# Reading the interface between a minibinder and bacteriohemerythrin

Our target is bacteriohemerythrin from *Accumulibacter* sp., a member of a family of iron-containing, oxygen-binding proteins. The site is a largely helical surface where aliphatic and aromatic side chains lie among charged ones.

The target sequence is: MELYVAGQLPEALLVGVPDIDQQHEEIFNRISLLKAQCLESGFAAVEGFADVLELFAQHFATEQMLAEEAAIDFGEHASIHQDTLRILYKALSDALAGDQDVYSLLRYAEYWFERHIGEDDRLFASALSAANGRHTSQQRRPLSSSFSAHA

We start from this 90-residue minibinder: MISEEELKKELKEEFKEDFKSYMERNKKIFKGKEKELEKIFEDFLKNIDSEDIQKALLKIAEEDDSLLPFAVFLMVLFGRYMDRIEENRQ

Computed backbone of the complex, before any changes:
């Protein structure tokens, strides 16, 4: 597994849909910042963890909406999202009560999200990319000038 | 300096002590469920390096909400595990 560098996703985590990649990057940037704050100050970042869960929920909602617009079957993917948020919200509840190691929860969420991207989001993004590519560029033929560049 | 395989063994031994402490602190909450939690914990350690471990964690409280705190305990152990391994790969 590759170490995340703040501000830029490694290529292995890019799924090729700009709006989705942007949300993925925002989430990892937030986790990276919070991890650094925990290590530097020794504080539990409970409010920060809540912010990460809010970003997850917004991202999952965006993917659900895109799947509906593209008529892509999202049932299993959505179930994974719901199961994950259920347990992470329990972890947040415990952290708000003072009973949890938030740094380790951020590490769990980071590892979960990385694997989720590589497995579920990559397949979903491939279907979206095919649909979006046809919508955004089908009237213009880019082949006349720019495509003829040789390797 | 230790190999990644030795670090994994040390972490699993640490987690066994963490589990014993957790069960003692929460013995009233989990009265009558000690064998069930012990089995879940043993499976966690056995499969902690599996690609499916996080899916398995999500299923722990699927039928019994009283196990949600234990699922979170294991999530924390998993987070520590991966953090220590990543640090060692430096």
């Amino acid at each position: 597994m590759e170490l995340y560098v703040a501000g830029q996703l490694p290529e292995a985590l890019l799924v090729g849909v700009p709006d989705i990649d942007q949300q993925h990057e925002e989430i990892f940037n937030r986790i990276s910042l919070l991890k650094a704050q925990c290590l530097e100050s020794g504080f539990a970042a409970v409010e920060g963890f809540a912010d990460v869960l809010e970003l997850f929920a917004q991202h999952f909602a965006t993917e659900q909406m895109l799947a509906e617009e593209a008529a892509i079957d999202f049932g299993e993917h959505a179930s994974i999202h719901q199961d994950t948020l259920r347990i992470l919200y329990k972890a947040l509840s415990d952290a708000l009560a003072g009973d949890q190691d938030v740094y380790s929860l951020l590490r769990y969420a980071e590892y979960w999200f990385e694997r989720h991207i590589g497995e579920d989001d990559r397949l979903f993004a491939s279907a979206l990319s095919a649909a979006n590519g046809r919508h955004t560029s089908q009237q213009r033929r880019p082949l006349s000038s720019s495509f003829s560049a040789h390797a | 300096m230790i190999s990644e395989e030795e670090l994994k063994k040390e972490l699993k031994e640490e987690f066994k002590e963490d589990f014993k402490s957790y069960m003692e602190r929460n013995k009233k909450i989990f009265k009558g469920k000690e064998k069930e939690l012990e089995k879940i914990f043993e499976d966690f350690l056995k499969n902690i390096d599996s690609e499916d471990i996080q899916k398995a964690l999500l299923k722990i409280a699927e039928e019994d909400d009283s196990l949600l705190p234990f699922a979170v305990f294991l999530m924390v152990l998993f987070g520590r595990y991966m953090d220590r391994i990543e640090e060692n790969r430096q």

The binder faces the site with its third and fourth helices. Every structure here is predicted, and every change in binding is a computational model's assessment of those structures, with nothing measured. Each candidate makes one edit to the best design so far, which we call the parent.

## 1. What happens with L68→Y, in the binder's fourth helix?

This candidate is predicted to bind far worse. The parent's leucine rests against target I87 and K90, whereas tyrosine keeps only K90. The loss spreads: binder P69 and V72 part from target K90, and binder L58 from target T84. The larger ring probably disturbs the fit of its neighbours, and we keep leucine.

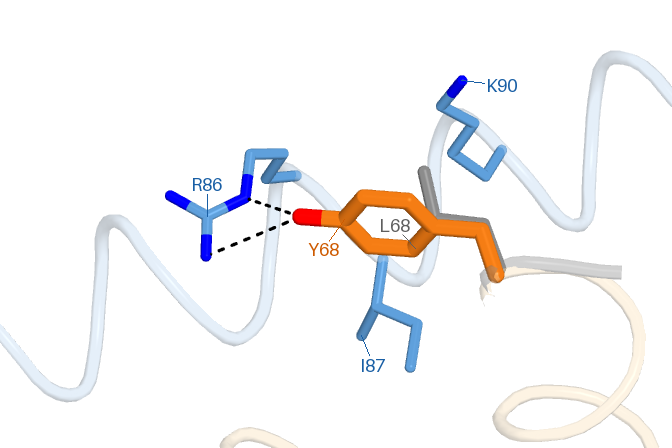
L68→Y, with the old side chain in gray, the new one in orange, and target R86, I87 and K90 in blue. These views use one predicted model apiece and draw its polar contacts as dashes; only those that persist from model to model count as bonds in the text.

## 2. How does L68→K fare at the same position?

Predicted affinity decreases sharply. Where leucine meets target I87 and K90, the lysine candidate cannot be placed reliably, so we have no new contacts to read. A positive charge plausibly suits neither a nonpolar isoleucine nor another lysine. The parent stays.

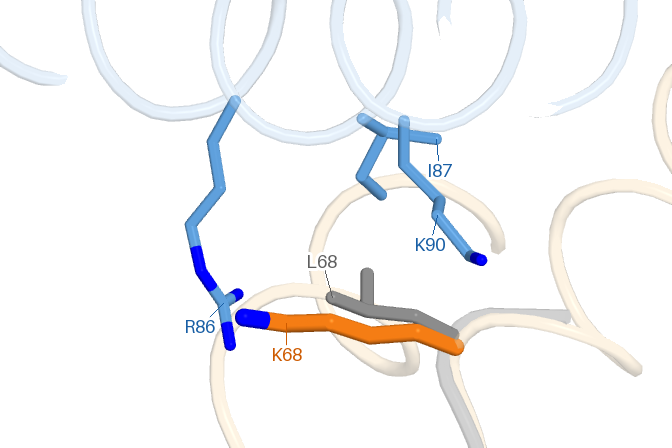
L68→K laid onto the parent's pose, beside target R86, I87 and K90.

## 3. What does M82→K do, further along the fourth helix?

It is predicted to diminish binding greatly. Binder M82 lies against target Y111 and hydrogen bonds to it through the backbone. Lysine finds no lasting partner, and the binder adopts a different pose. The two side chains are similar in length, which points to the charge as the likely trouble, and the edit is dropped.

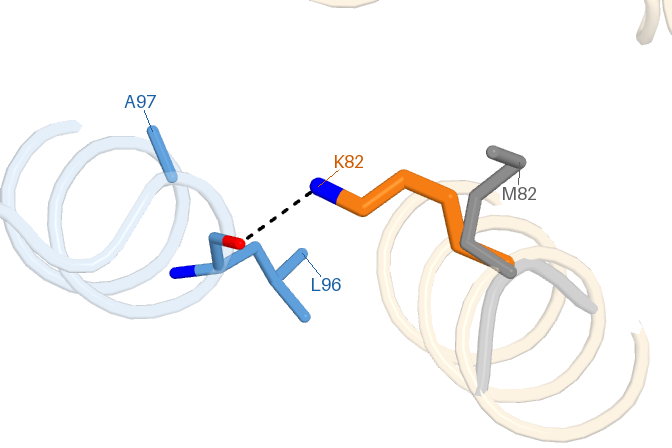
M82→K, with the parent laid onto the candidate's pose near target L96 and A97.

## 4. What follows from E86→F, near the end of that helix?

Predicted affinity is about the same. Glutamate touches target L3, forms a salt bridge with R107 and hydrogen bonds to Y111. Phenylalanine simply leans on target R107, while binder F78 gains contact with target Y111. The new packing may offset the lost polar interactions, but with no net gain the parent stays.

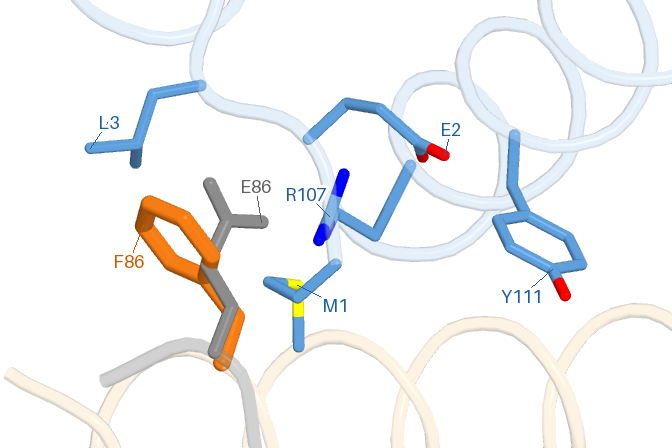
E86→F among target M1, E2, L3, R107 and Y111.

## 5. What about A61→G, at the end of the third helix?

Binding is predicted to be essentially unchanged. This position hydrogen bonds to target R86 through its backbone, which glycine does too. Elsewhere, binder F78 gains target Y111 and binder L68 loses target K90. The methyl group seems to matter little, and we continue with alanine.

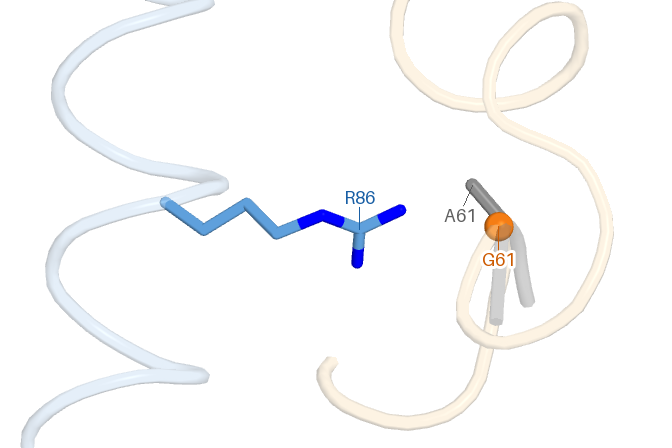
A61→G next to target R86.

## 6. What comes of M75→K, midway along the fourth helix?

The candidate is predicted to bind much worse. Methionine nestles among target I87, L88 and Y108, while the lysine version yields no trustworthy arrangement. We can infer that this hydrophobic patch offers a charged group little in return for shedding its water. Methionine stays.

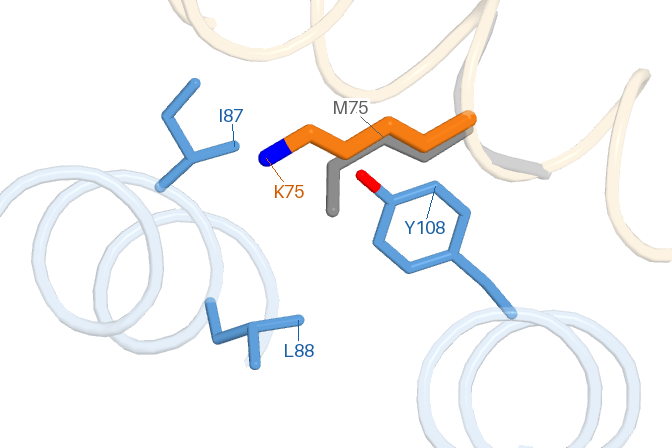
M75→K laid onto the parent's pose, with target I87, L88 and Y108.

## 7. How does L58→F play out in the third helix?

Here predicted affinity decreases steeply. Leucine touches target D83, T84 and I87, and phenylalanine retains T84 and I87 but loses D83. Binder E86 also loses its hydrogen bond to target Y111, although binder F78 gains contact with that ring.

These modest shifts do not fully explain so large an effect. A flat ring may fit poorly where a branched side chain sits, even though both are hydrophobic. We keep the parent.

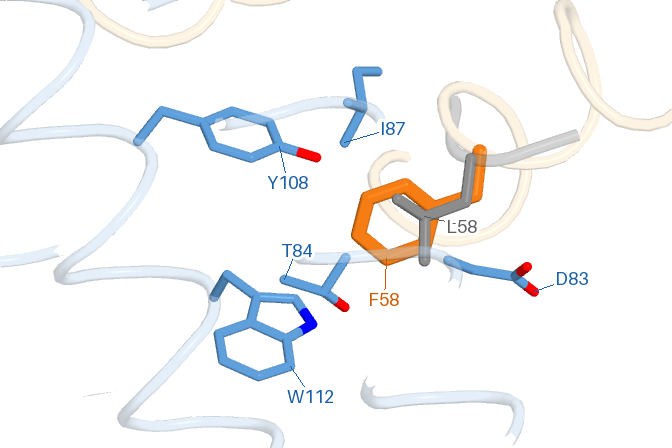
L58→F with target D83, T84, I87, Y108 and W112.

## 8. What would you expect from R80→L, in the fourth helix?

This edit is predicted to diminish binding severely. The arginine only grazes target D101 and S104, yet the leucine candidate has no dependable placement. Longer-range attraction to target D101, or a role in the binder's own fold, could be involved, but the contacts leave the cause open. Arginine remains.

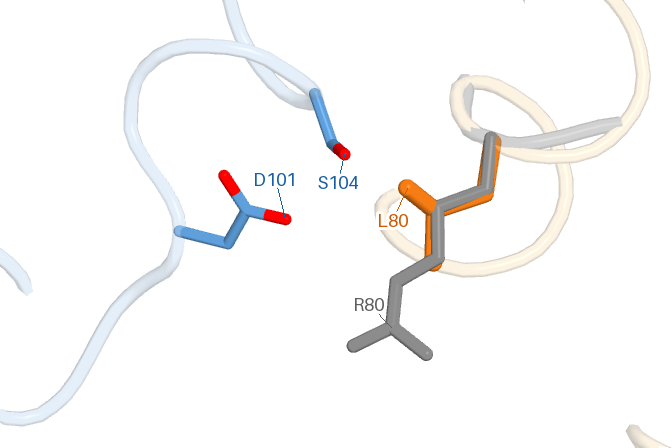
R80→L laid onto the parent's pose, near target D101 and S104.

## 9. Back at binder position 86, what does E86→N do?

Predicted affinity decreases by a wide margin, and the edit is set aside. The complex becomes too uncertain to show what replaces glutamate's contacts with target L3, R107 and Y111.

Can we blame the missing salt bridge? That cannot be the whole answer, because phenylalanine also lacks it and is tolerated. Perhaps this position needs to engage target R107, whether by charge or by a broad ring, and a short, neutral asparagine offers neither.

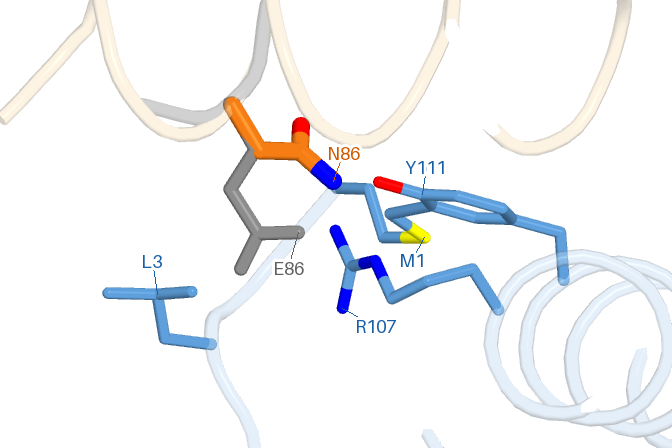
E86→N laid onto the parent's pose, with target M1, L3, R107 and Y111.

## 10. What happens when E87→K reverses the charge next door?

The candidate is predicted to bind better. Glutamate has no consistent partner on the target, whereas lysine hydrogen bonds to target Y103. Meanwhile binder F78 picks up target Y111, and binder E86 loses its hydrogen bond to that residue. Lysine's long reach may help, as may the change in charge. This candidate becomes the parent.

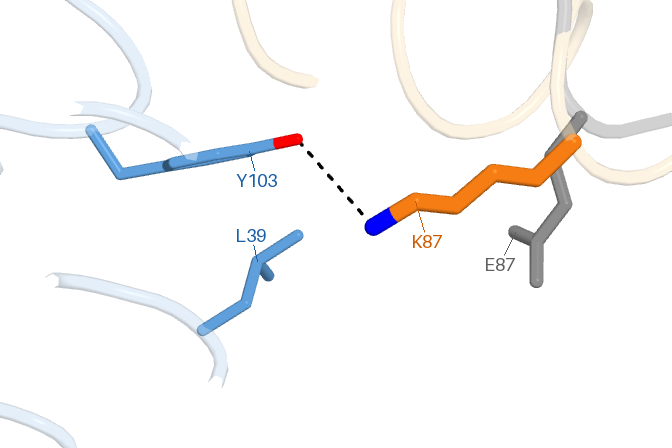
E87→K with target L39 and Y103.

## 11. How does M82→V fare in this parent?

It is predicted to boost binding. Methionine and valine both sit against target Y111, so the contacts alone do not explain the gain. Valine is compact and may lose less freedom on settling against the ring. Together with the lysine result, this suggests a preference for a small nonpolar group here. We carry V82 forward alongside K87.

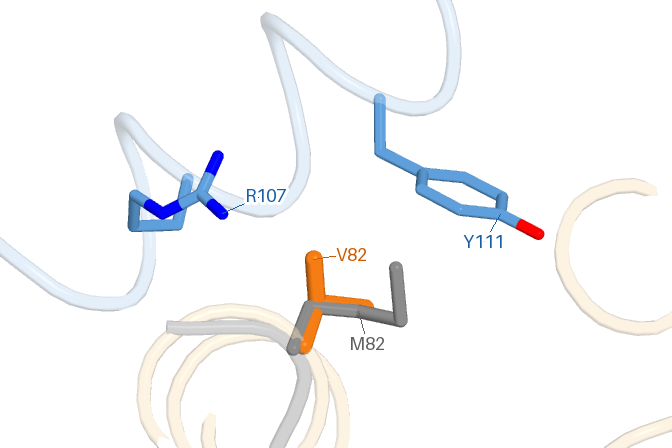
M82→V beside target R107 and Y111.

## 12. What does G79→Y bring to the fourth helix?

Predicted affinity decreases greatly. Glycine just brushes target S104, R107 and Y108, and with tyrosine no convincing complex emerges. The helix probably passes so close to the target here that a large ring has no room. Light contact can mean a tight space, and glycine stays.

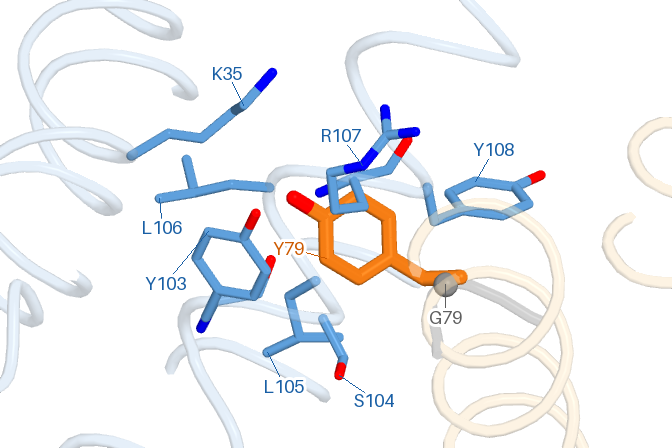
G79→Y laid onto the parent's pose, with target residues including S104, R107 and Y108.

## 13. And F41→L, in the binder's second helix?

Predicted affinity holds roughly steady. Neither phenylalanine nor leucine makes lasting contact with the target. One hydrophobic residue apparently stands in for the other without disturbing the binding face, and the parent is retained.

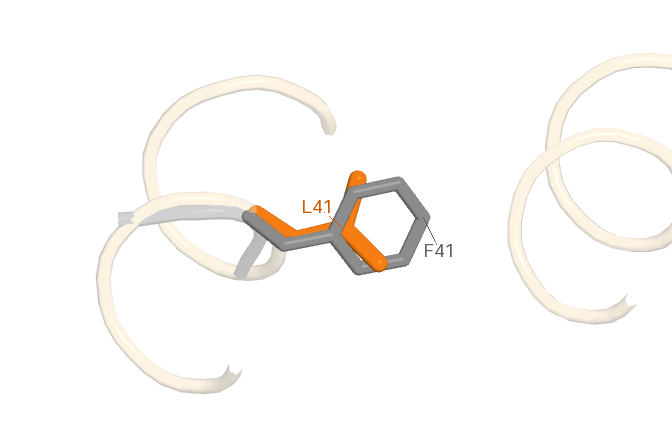
F41→L, with no target residue close enough to be drawn.

## 14. What does the added hydroxyl of F78→Y do?

This candidate is predicted to bind about as well as the parent. Either ring reaches from the fourth helix to target Y108 and Y111. Binder Q54 gains a hydrogen bond to the backbone of target Y108 but loses its packing against Y111. The hydroxyl seems to be accommodated without benefit, so phenylalanine stays.

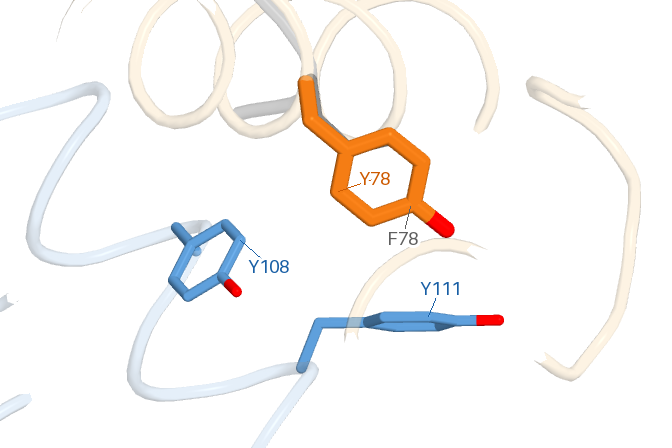
F78→Y against target Y108 and Y111.

## 15. What results from D65→W, at the start of the fourth helix?

The edit is predicted to diminish binding heavily. Aspartate forms a salt bridge with target R86, while tryptophan merely lies against it. The backbone hydrogen bond from binder A61 to that arginine disappears too. Packing appears to be a poor substitute for polar pairing at this arginine, and we keep aspartate.

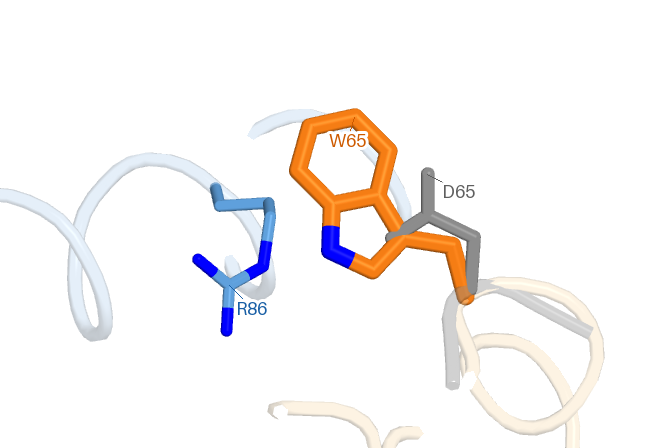
D65→W beside target R86.

## 16. How does F78→W compare with the parent?

It is predicted to bind far worse and is not kept. Like phenylalanine, tryptophan meets target Y108 and Y111. Binder Q54 even gains hydrogen bonds to the backbones of target Y108 and W112, while losing its packing against Y111. The contacts do not account for the drop. Since tyrosine is tolerated, the wider double ring may strain the fit.

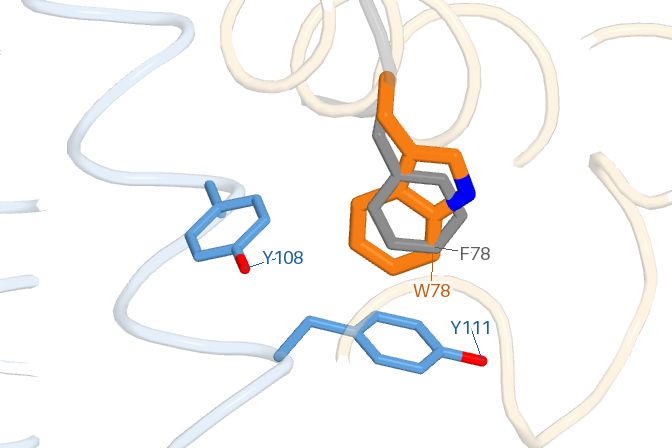
F78→W against target Y108 and Y111.

## Which design comes out ahead?

The best design carries E87→K and M82→V, and it is predicted to bind far better than the starting design, with a confidently modelled interface.

Its sequence is: MISEEELKKELKEEFKEDFKSYMERNKKIFKGKEKELEKIFEDFLKNIDSEDIQKALLKIAEEDDSLLPFAVFLMVLFGRYVDRIEKNRQ

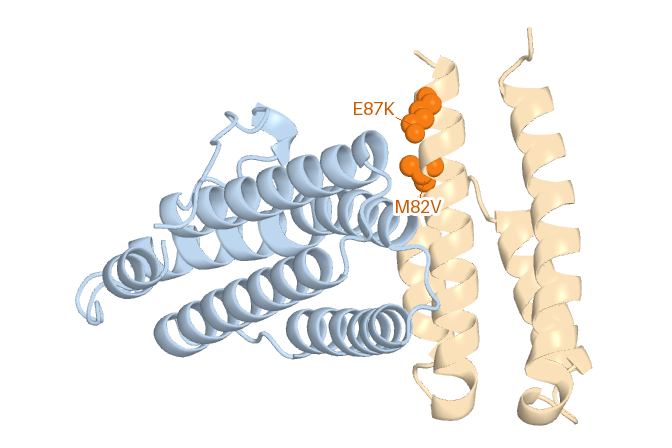
The whole final complex, with the target in pale blue, the binder in pale orange, and the side chains from E87→K and M82→V as orange spheres.

## What does this target want from a binder?

The predictions favor a closely fitted hydrophobic centre. Binder L58, L68 and M75 gather around target I87, with M75 also reaching target L88, L105 and Y108. Against target Y108 and Y111, they favor phenylalanine or tyrosine at binder position 78, and beside Y111 a compact valine at binder position 82.

Around that centre, they favor aspartate at binder position 65, paired with target R86. The modelled interface also has salt bridges from binder D83 and E86 to target R107, and from binder K55 to target E119, while binder Q54 lies among the target's aromatic rings. Of these last positions only 86 is tested, and it accepts glutamate or phenylalanine. Lysine is favored over glutamate at binder position 87, although its hydrogen bond to target Y103 does not persist in the final model.

What should we avoid? On the binder, the predictions disfavor lysine at 68, 75 or 82, added aromatic bulk at 58, 65, 68 or 79, tryptophan at 78, leucine at 80 and asparagine at 86. They favor keeping binder G79 and R80, however lightly those residues seem to touch the target.